The surface covered by this nanobody ran across several strands of its target, the molybdopterin synthase sulfur carrier subunit, and reached onto a neighbouring loop and helix. It offered a hydrophobic patch bordered by polar and charged side chains.

The target sequence was: MKVLYFAWLRQKIGMSEESIDLPAHVSDVAGLLDWLSDRGPEFADALTHRQVIRVAVNQEHVTFDAPIKAGDEIALFPPVTGG

The nanobody started as: QVQLQESGGGLVQAGGSLRLSCAASERTLSRYDMGWFRQGPGKEREFAAAINRSGGSTYYADSVKGRFTISRDNDKNTVYLQMNSLKPDDTAVYYCAAIMIVRDSGGGPLLVYDYWGQGTQVTVSS

Here is the predicted structure of the unmutated complex.
């Protein structure tokens, strides 16, 4: 699984992207965000206010209850991107 | 991080053509959808063209459809904008951007901006 971090999320987390092995118990975006938040203080800080985070799964804008699987590309980005 | 550098701008007569290039500092450009944006004198920056990371899908503003063509060469880590039938209204600073094109159920695609180039001036004389 690949995770992409945009804008202030990238700045707080300190990376633009990473590859992770999806934990067996993680089945949706909300579960992934919880798991990422537990990795360290920079992740916890970046992911604290879920209302200002948008998510795309394989370039499709989805809600946090969307299912995910190994091999997916998950992008986290702020809501103020025009378009 | 990605650093983007545009080139190929200049002065051209109306009806002429220019080809802009955008080169990245690293070979990760294949990970990004790419876009060209422009800002005319006294105007806001506006979308001109976008291309997905595979090159299979292209998107154009109505003002440039049929005249501009976006393309990419991932082996050369470069994106191009071919501009034909140029008009004085095409005068602008043209910016390359690394973006993500996101499908949204509420309408057309969202463009998520990540990195911007420095810009290149295009001036079209009447």
């Amino acid at each position: 699984m690949k995770v992409l971090y945009f804008a202030w999320l990238r700045q707080k987390i300190g990376m633009s992207e990473e590859s992770i092995d999806l934990p067996a118990h993680v089945s949706d975006v909300a579960g992934l965000l919880d798991w990422l938040s537990d990795r360290g203080p920079e992740f916890a800080d970046a992911l604290t206010h879920r209302q200002v985070i948008r998510v795309a799964v394989n370039q499709e804008h989805v809600t946090f209850d969307a299912p995910i699987k190994a091999g997916d590309e998950i992008a986290l980005f702020p809501p103020v991107t025009g378009g | 991080q990605v650093q983007l550098q545009e080139s190929g701008g200049g002065l051209v007569q109306a009806g002429g053509s220019l080809r802009l290039s955008c080169a990245a500092s690293e070979r990760t450009l294949s990970r990004y959808d790419m876009g060209w944006f422009r800002q005319g004198p006294g105007k806001e920056r506006e979308f001109a063209a976008a291309i997905n990371r595979s090159g299979g899908s292209t998107y154009y503003a109505d003002s440039v459809k049929g005249r501009f063509t976006i393309s990419r060469d991932n082996d050369k880590n470069t994106v191009y904008l071919q501009m034909n039938s140029l008009k004085p209204d095409d005068t602008a600073v043209y910016y390359c951007a690394a973006i993500m094109i996101v499908r949204d159920s509420g309408g057309g695609p969202l463009l998520v901006y990540d990195y911007w180039g420095q810009g290149t001036q295009v001036t079209v004389s009447s």

Residues were numbered sequentially along each chain, not by an antibody scheme. All structures and binding outcomes here were predictions, with no measured affinities behind them.

At the start, the binder's CDR3 laid Met100, Val102 and Val112 over the hydrophobic patch, and the backbone of Ile101 and Arg103 hydrogen-bonded to the target's Gln59 loop. At the edges, binder Arg31, Arg53 and Asp114 formed salt bridges with target Glu17, Glu73 and Arg10, respectively. Each variant was built on the running best, initially this design, and compared with it.

The first variant, Val102Gly + Val112Glu, was predicted to impair binding severely. Val102 had rested against target Ala56, Glu60 and His61, and Val112 against Phe6 and Phe77. The variant could not be placed reliably, perhaps because it removed one hydrophobic side chain and put a charge beside aromatic rings.

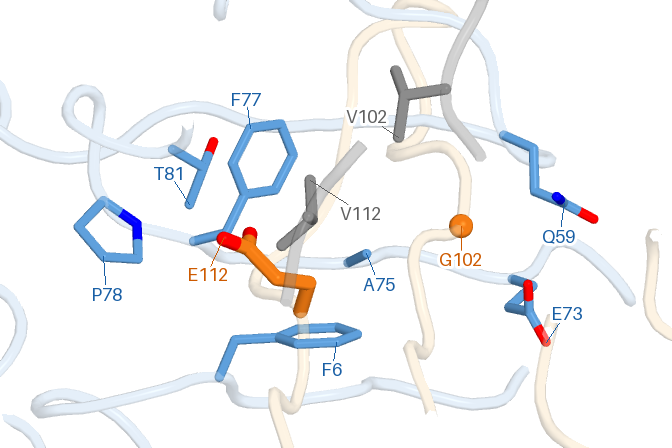
Val102Gly + Val112Glu on the earlier pose near Phe6 and Phe77, with old side chains gray, new ones orange and target residues blue. The close-ups each come from a single predicted structure, whose polar contacts are dashed; the text counts only contacts that most of the models share.

With Leu110Val, predicted binding was weaker. The leucine had leaned on target His61, whereas the shorter valine met Val80, apparently a poorer exchange.

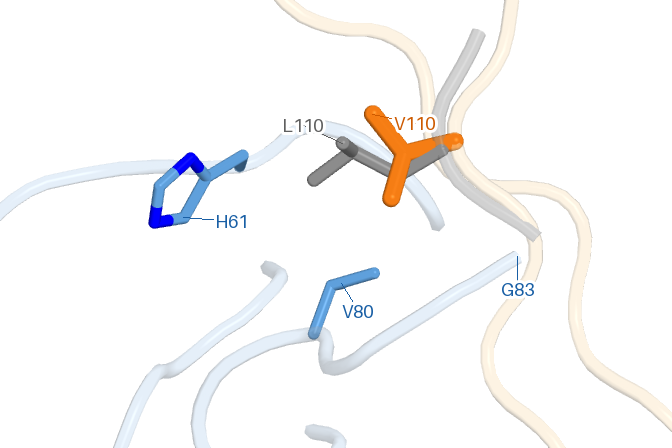
Leu110Val with target His61, Val80 and Gly83.

Asp114Gln sharply decreased predicted affinity. The aspartate had touched target Phe6 and paired with Arg10, and with glutamine no dependable pose emerged. A neutral amide can hydrogen-bond but cannot form a salt bridge, so the charge probably mattered.

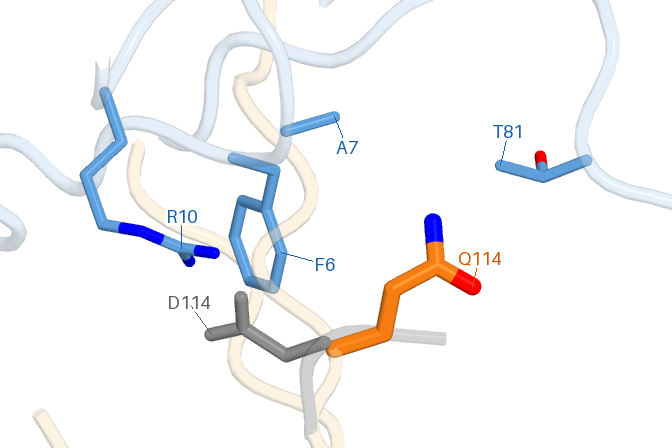
Asp114Gln on the earlier pose, near target Phe6 and Arg10.

Asp104Thr + Asp114Ile was predicted to be strongly deleterious. Asp104 had hydrogen-bonded to target His61, and the variant's placement was uncertain. Losing the charge opposite Arg10 might have been enough, so the threonine's effect remained unknown.

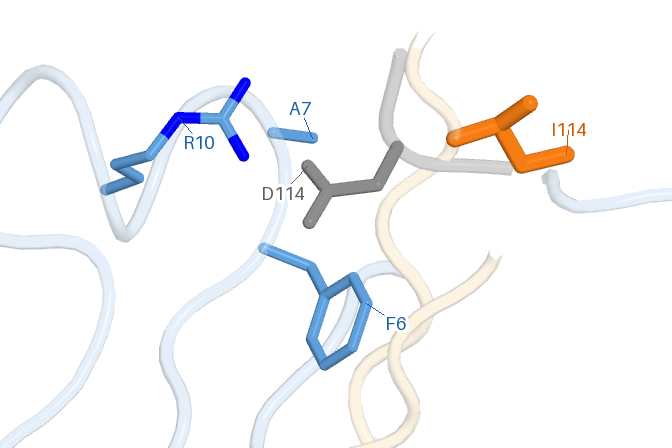
Asp114Ile on the earlier pose, near target Phe6, Ala7 and Arg10.

Arg31Leu + Tyr113Glu left predicted binding essentially unchanged. Arg31's salt bridge to target Glu17 disappeared, as did Tyr113's glancing contacts with Phe6, Thr81 and Gly82, and neither new residue found a steady partner. Those interactions seemed dispensable, but the variant was not carried forward.

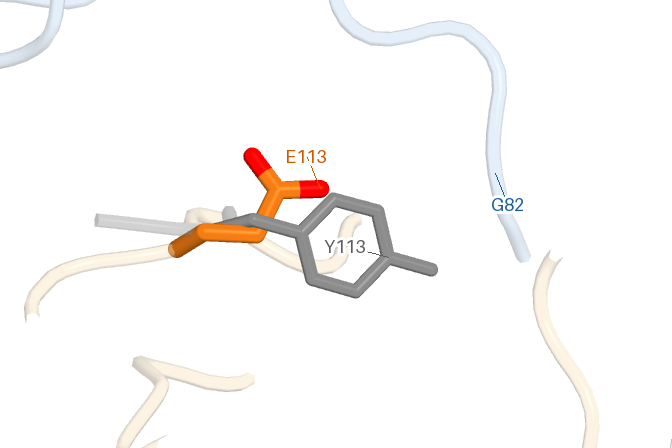
Tyr113Glu with target Gly82.

For Met100Arg + Val102Ile, predicted binding was greatly reduced. Met100 had nestled among target Phe6, Gln59, Ala75 and Phe77, and the variant had no trustworthy pose. Burying a charge there could be costly, though the bulkier isoleucine might also have crowded the target's loop.

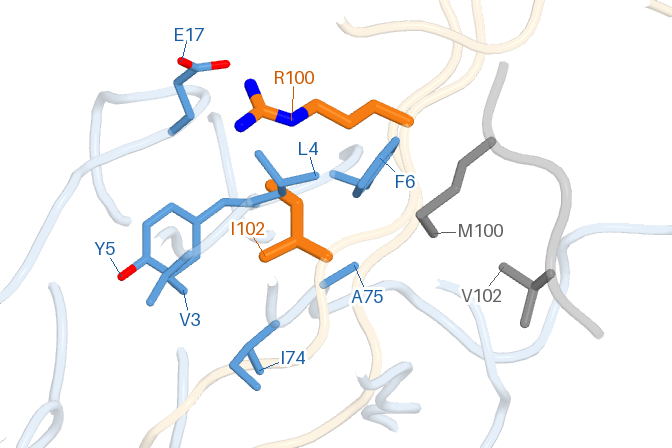
Met100Arg + Val102Ile on the earlier pose, near target Leu4, Phe6 and Ala75.

Arg53Lys + Ile101Gln was predicted to impair binding. The parent had linked Arg53 to target Glu73 and the Ile101 backbone to Gln59. Lysine kept the charge and glutamine the backbone, yet the pose became doubtful, suggesting that side-chain shape counted at one position or both.

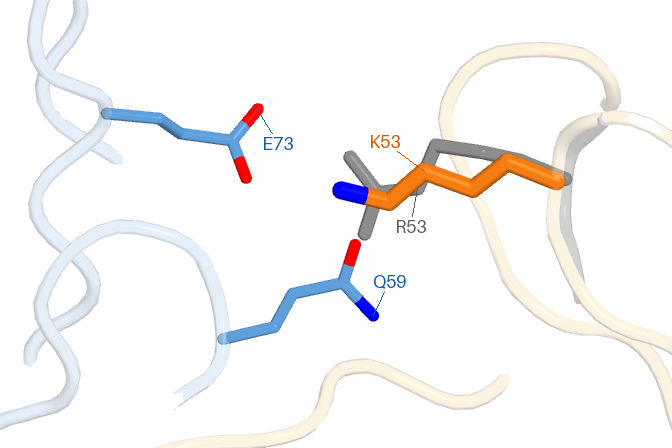
Arg53Lys on the earlier pose, near target Gln59 and Glu73.

Predicted affinity decreased steeply with Arg31Met + Asp114Gln. The residues that had bridged to target Glu17 and Arg10 were both neutralized, and no convincing complex formed. Asp114Gln had done as much alone, so little could be inferred about the methionine.

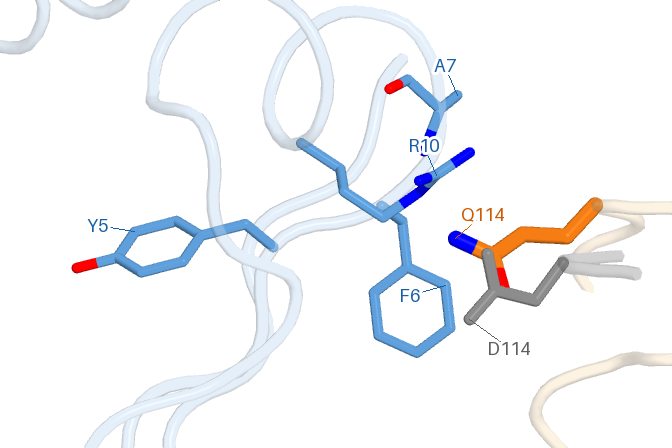
Asp114Gln with target Tyr5, Phe6, Ala7 and Arg10.

Met100Trp + Ile101Ser gave much weaker predicted binding, and its contacts could not be established. Tryptophan may have been too large for methionine's place beside target Phe6 and Phe77, or serine may have loosened the backbone that bonded to Gln59.

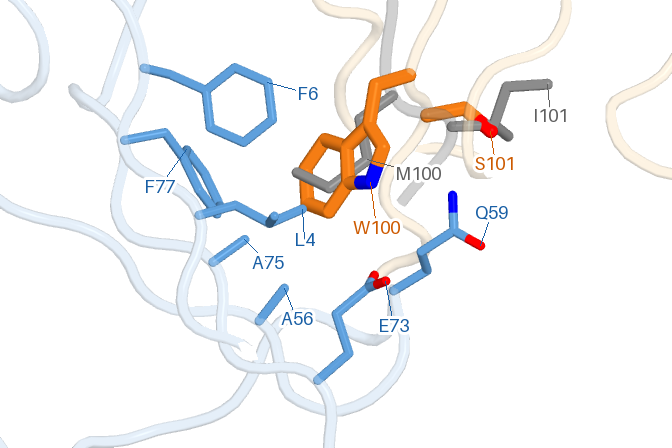
Met100Trp + Ile101Ser with target Phe6, Gln59, Ala75 and Phe77.

Asp33Gln + Tyr115Ile was predicted to be highly deleterious. Asp33, in CDR1, had hydrogen-bonded to target Gln59, while Tyr115 lay along Arg10 and hydrogen-bonded to it. The variant settled into no clear pose, and either polar contact could have been the one missed.

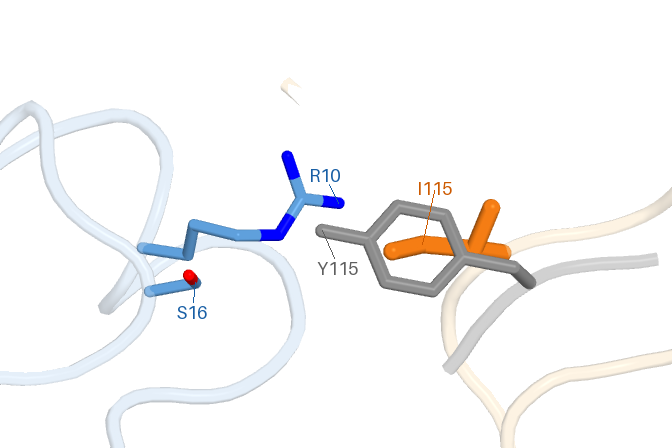
Tyr115Ile with target Arg10 and Ser16.

Thr28Ile + Met100Tyr was predicted to improve binding and became the running best. Position 28 made no lasting target contact before or after. Tyr100 kept methionine's contacts with target Phe6, Gln59 and Ala75, reached Leu4 and hydrogen-bonded to Glu73, while binder Val102 took over against Phe77. A ring with a polar tip plausibly suited this hydrophobic site with its acidic rim, although the tyrosine was not tested alone.

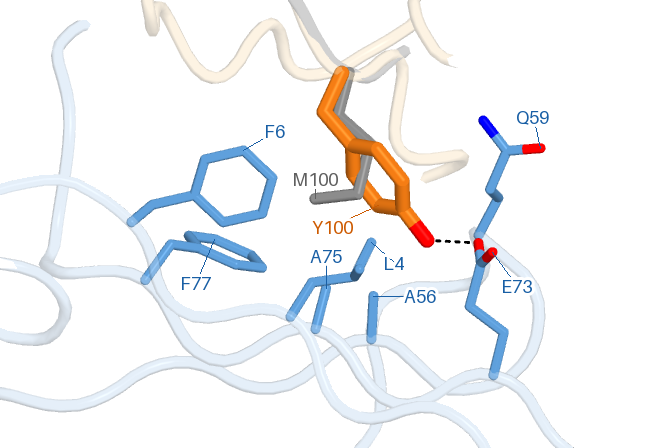
Met100Tyr with target Leu4, Phe6, Glu73 and Ala75.

With Arg53Gln + Tyr100Asn, predicted binding was far weaker. Both original side chains had engaged target Glu73, and the variant could not be positioned with confidence. Glutamine lacked the charge, and asparagine was probably too small and polar to cover Leu4 and Phe6.

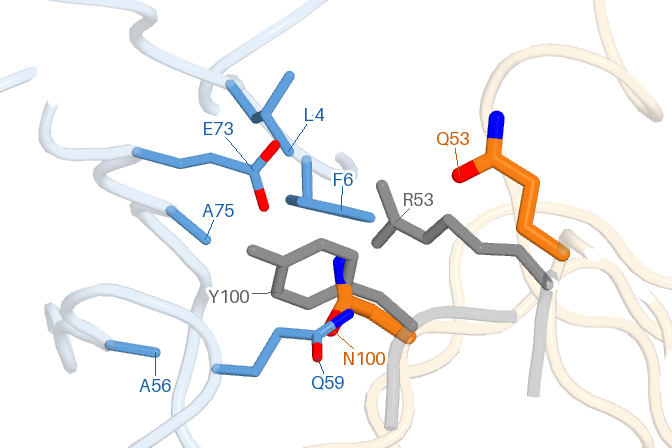
Arg53Gln + Tyr100Asn with target Leu4, Phe6 and Glu73.

Pro109Ile increased predicted affinity and was kept. Neither residue touched the target steadily, but binder Arg103 gained contact with target Gln59 and a salt bridge to Glu60, while Asp104 lost its packing against His61. Removing proline's backbone constraint may have let CDR3 settle differently.

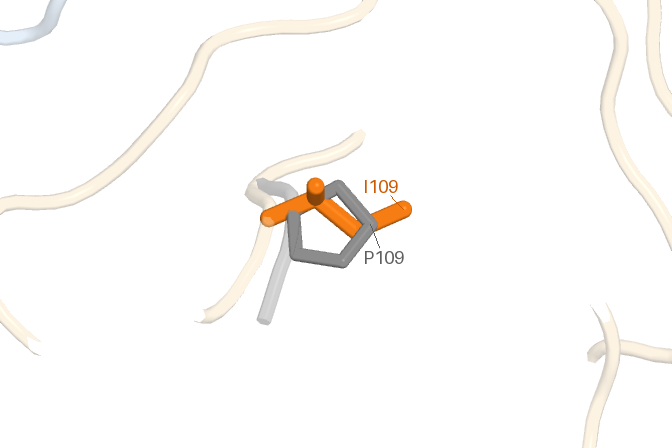
Pro109Ile, with no target residue close enough to draw.

Val112Phe was predicted to be beneficial and joined the running best. Valine had lain against target Phe6 and Phe77, whereas phenylalanine hydrogen-bonded to Arg10 through its backbone. Binder Leu110 left His61, Asp114 left Phe6, and Tyr115 lost its hydrogen bond to Arg10. These changes suggested a rearranged loop but did not themselves explain the gain.

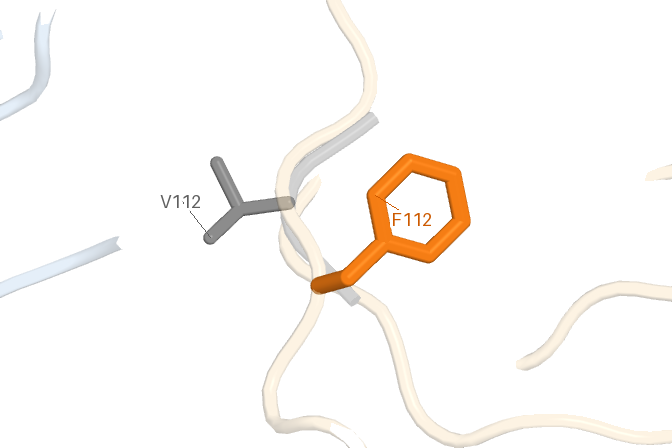
Val112Phe, with the old binder laid onto the new pose and no target residue close enough to draw.

Tyr100Met + Ile109Pro, restoring two starting residues, greatly reduced predicted binding. Methionine touched target Phe6, Ala75 and Phe77 but lost Leu4, Gln59 and Glu73. Ile109 had by now come to rest on His61 and Phe77, contacts that proline lacked. The binder shifted, bringing its Arg31 to target Ser16 and its Tyr32 to Phe6 and Arg10, while losing the hydrogen bonds from Asp33 and Ile101 to Gln59.

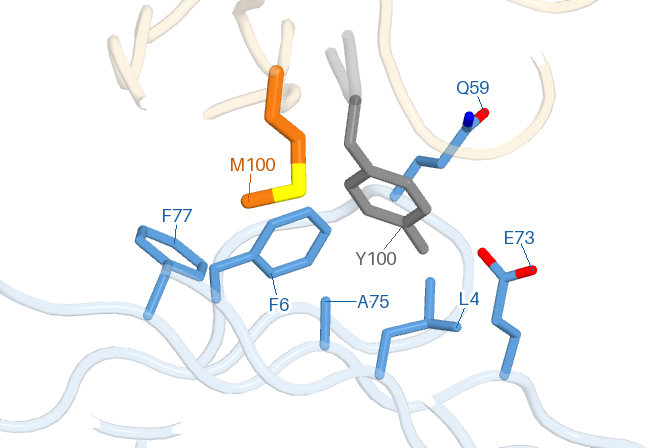
Tyr100Met with target Leu4, Phe6, Glu73 and Phe77.

Predicted binding was stronger with Ser105Gly + Gly108Tyr, which became the running best. Neither position held a steady target contact before or after, so contacts offered no explanation. Moving the flexible glycine may have favored a better loop shape.

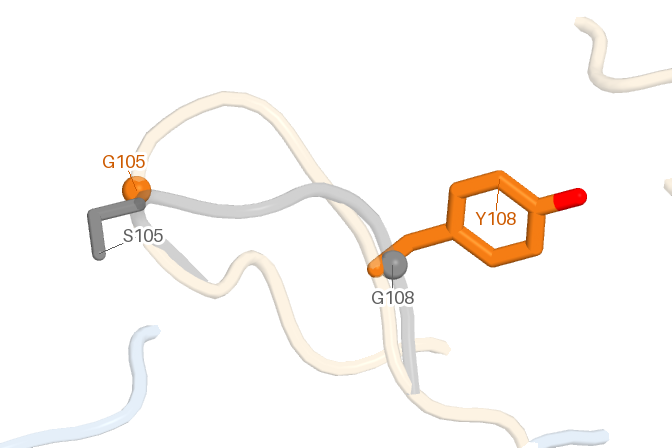
Ser105Gly + Gly108Tyr, with no target residue close enough to draw.

Tyr100Leu + Gly105Ser was predicted to impair binding heavily, leaving no reliable pose. Leucine could not supply tyrosine's ring or its hydrogen bond to target Glu73. That seemed the likelier cause, since earlier designs had tolerated Ser105, but the two replacements were not separated.

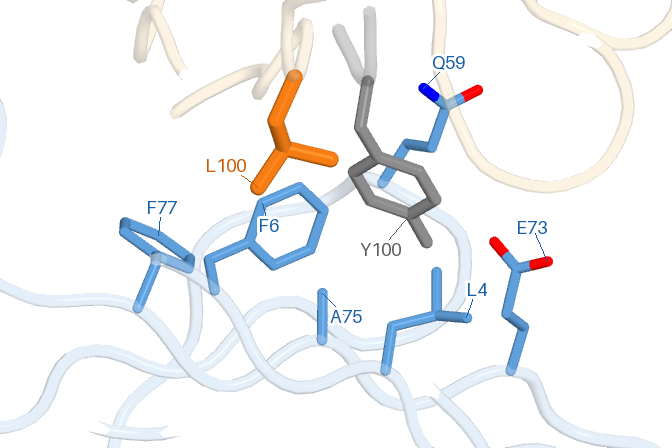
Tyr100Leu with target Leu4, Phe6, Glu73 and Phe77.

The best design overall carried Thr28Ile + Met100Tyr + Ser105Gly + Gly108Tyr + Pro109Ile + Val112Phe. Its predicted binding was far stronger than the start's, and its interface was modelled with confidence.

Its sequence was: QVQLQESGGGLVQAGGSLRLSCAASERILSRYDMGWFRQGPGKEREFAAAINRSGGSTYYADSVKGRFTISRDNDKNTVYLQMNSLKPDDTAVYYCAAIYIVRDGGGYILLFYDYWGQGTQVTVSS

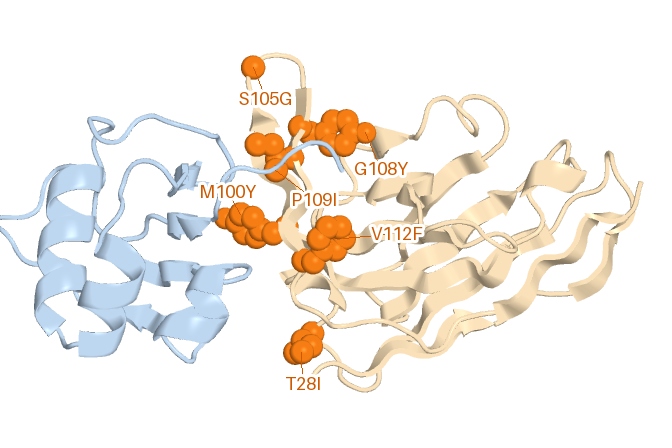
The final complex, with the target pale blue, the binder pale orange and side chains differing from the start as orange spheres.

Taken together, the predictions favored hydrophobic cover for the target's Leu4, Phe6, Ala75 and Phe77. Tyrosine at binder position 100 served best, with its hydroxyl reaching Glu73. Around it, Val102, Ile109 and Leu111 met Phe77, and Tyr113 lay against Leu4 and Phe6. The target's Asn58 to His61 loop was held by hydrogen bonds from binder Asp33, Ile101, Arg103 and Asp104, several through the backbone.

At the edges, the predictions favored an acid at binder position 114 facing Arg10, supported by the Phe112 backbone, and retained Arg53 facing Glu73. Arg31 seemed optional and ended near the like charge of target Lys2. CDR3 residues without direct contacts also appeared to matter, probably through loop shape. The clearest things to avoid were neutralizing Asp114 and, in the starting loop, shortening Leu110. With less certainty, because these replacements came in pairs, the predictions also disfavored charges on the hydrophobic patch and arginine, tryptophan, asparagine or leucine at position 100.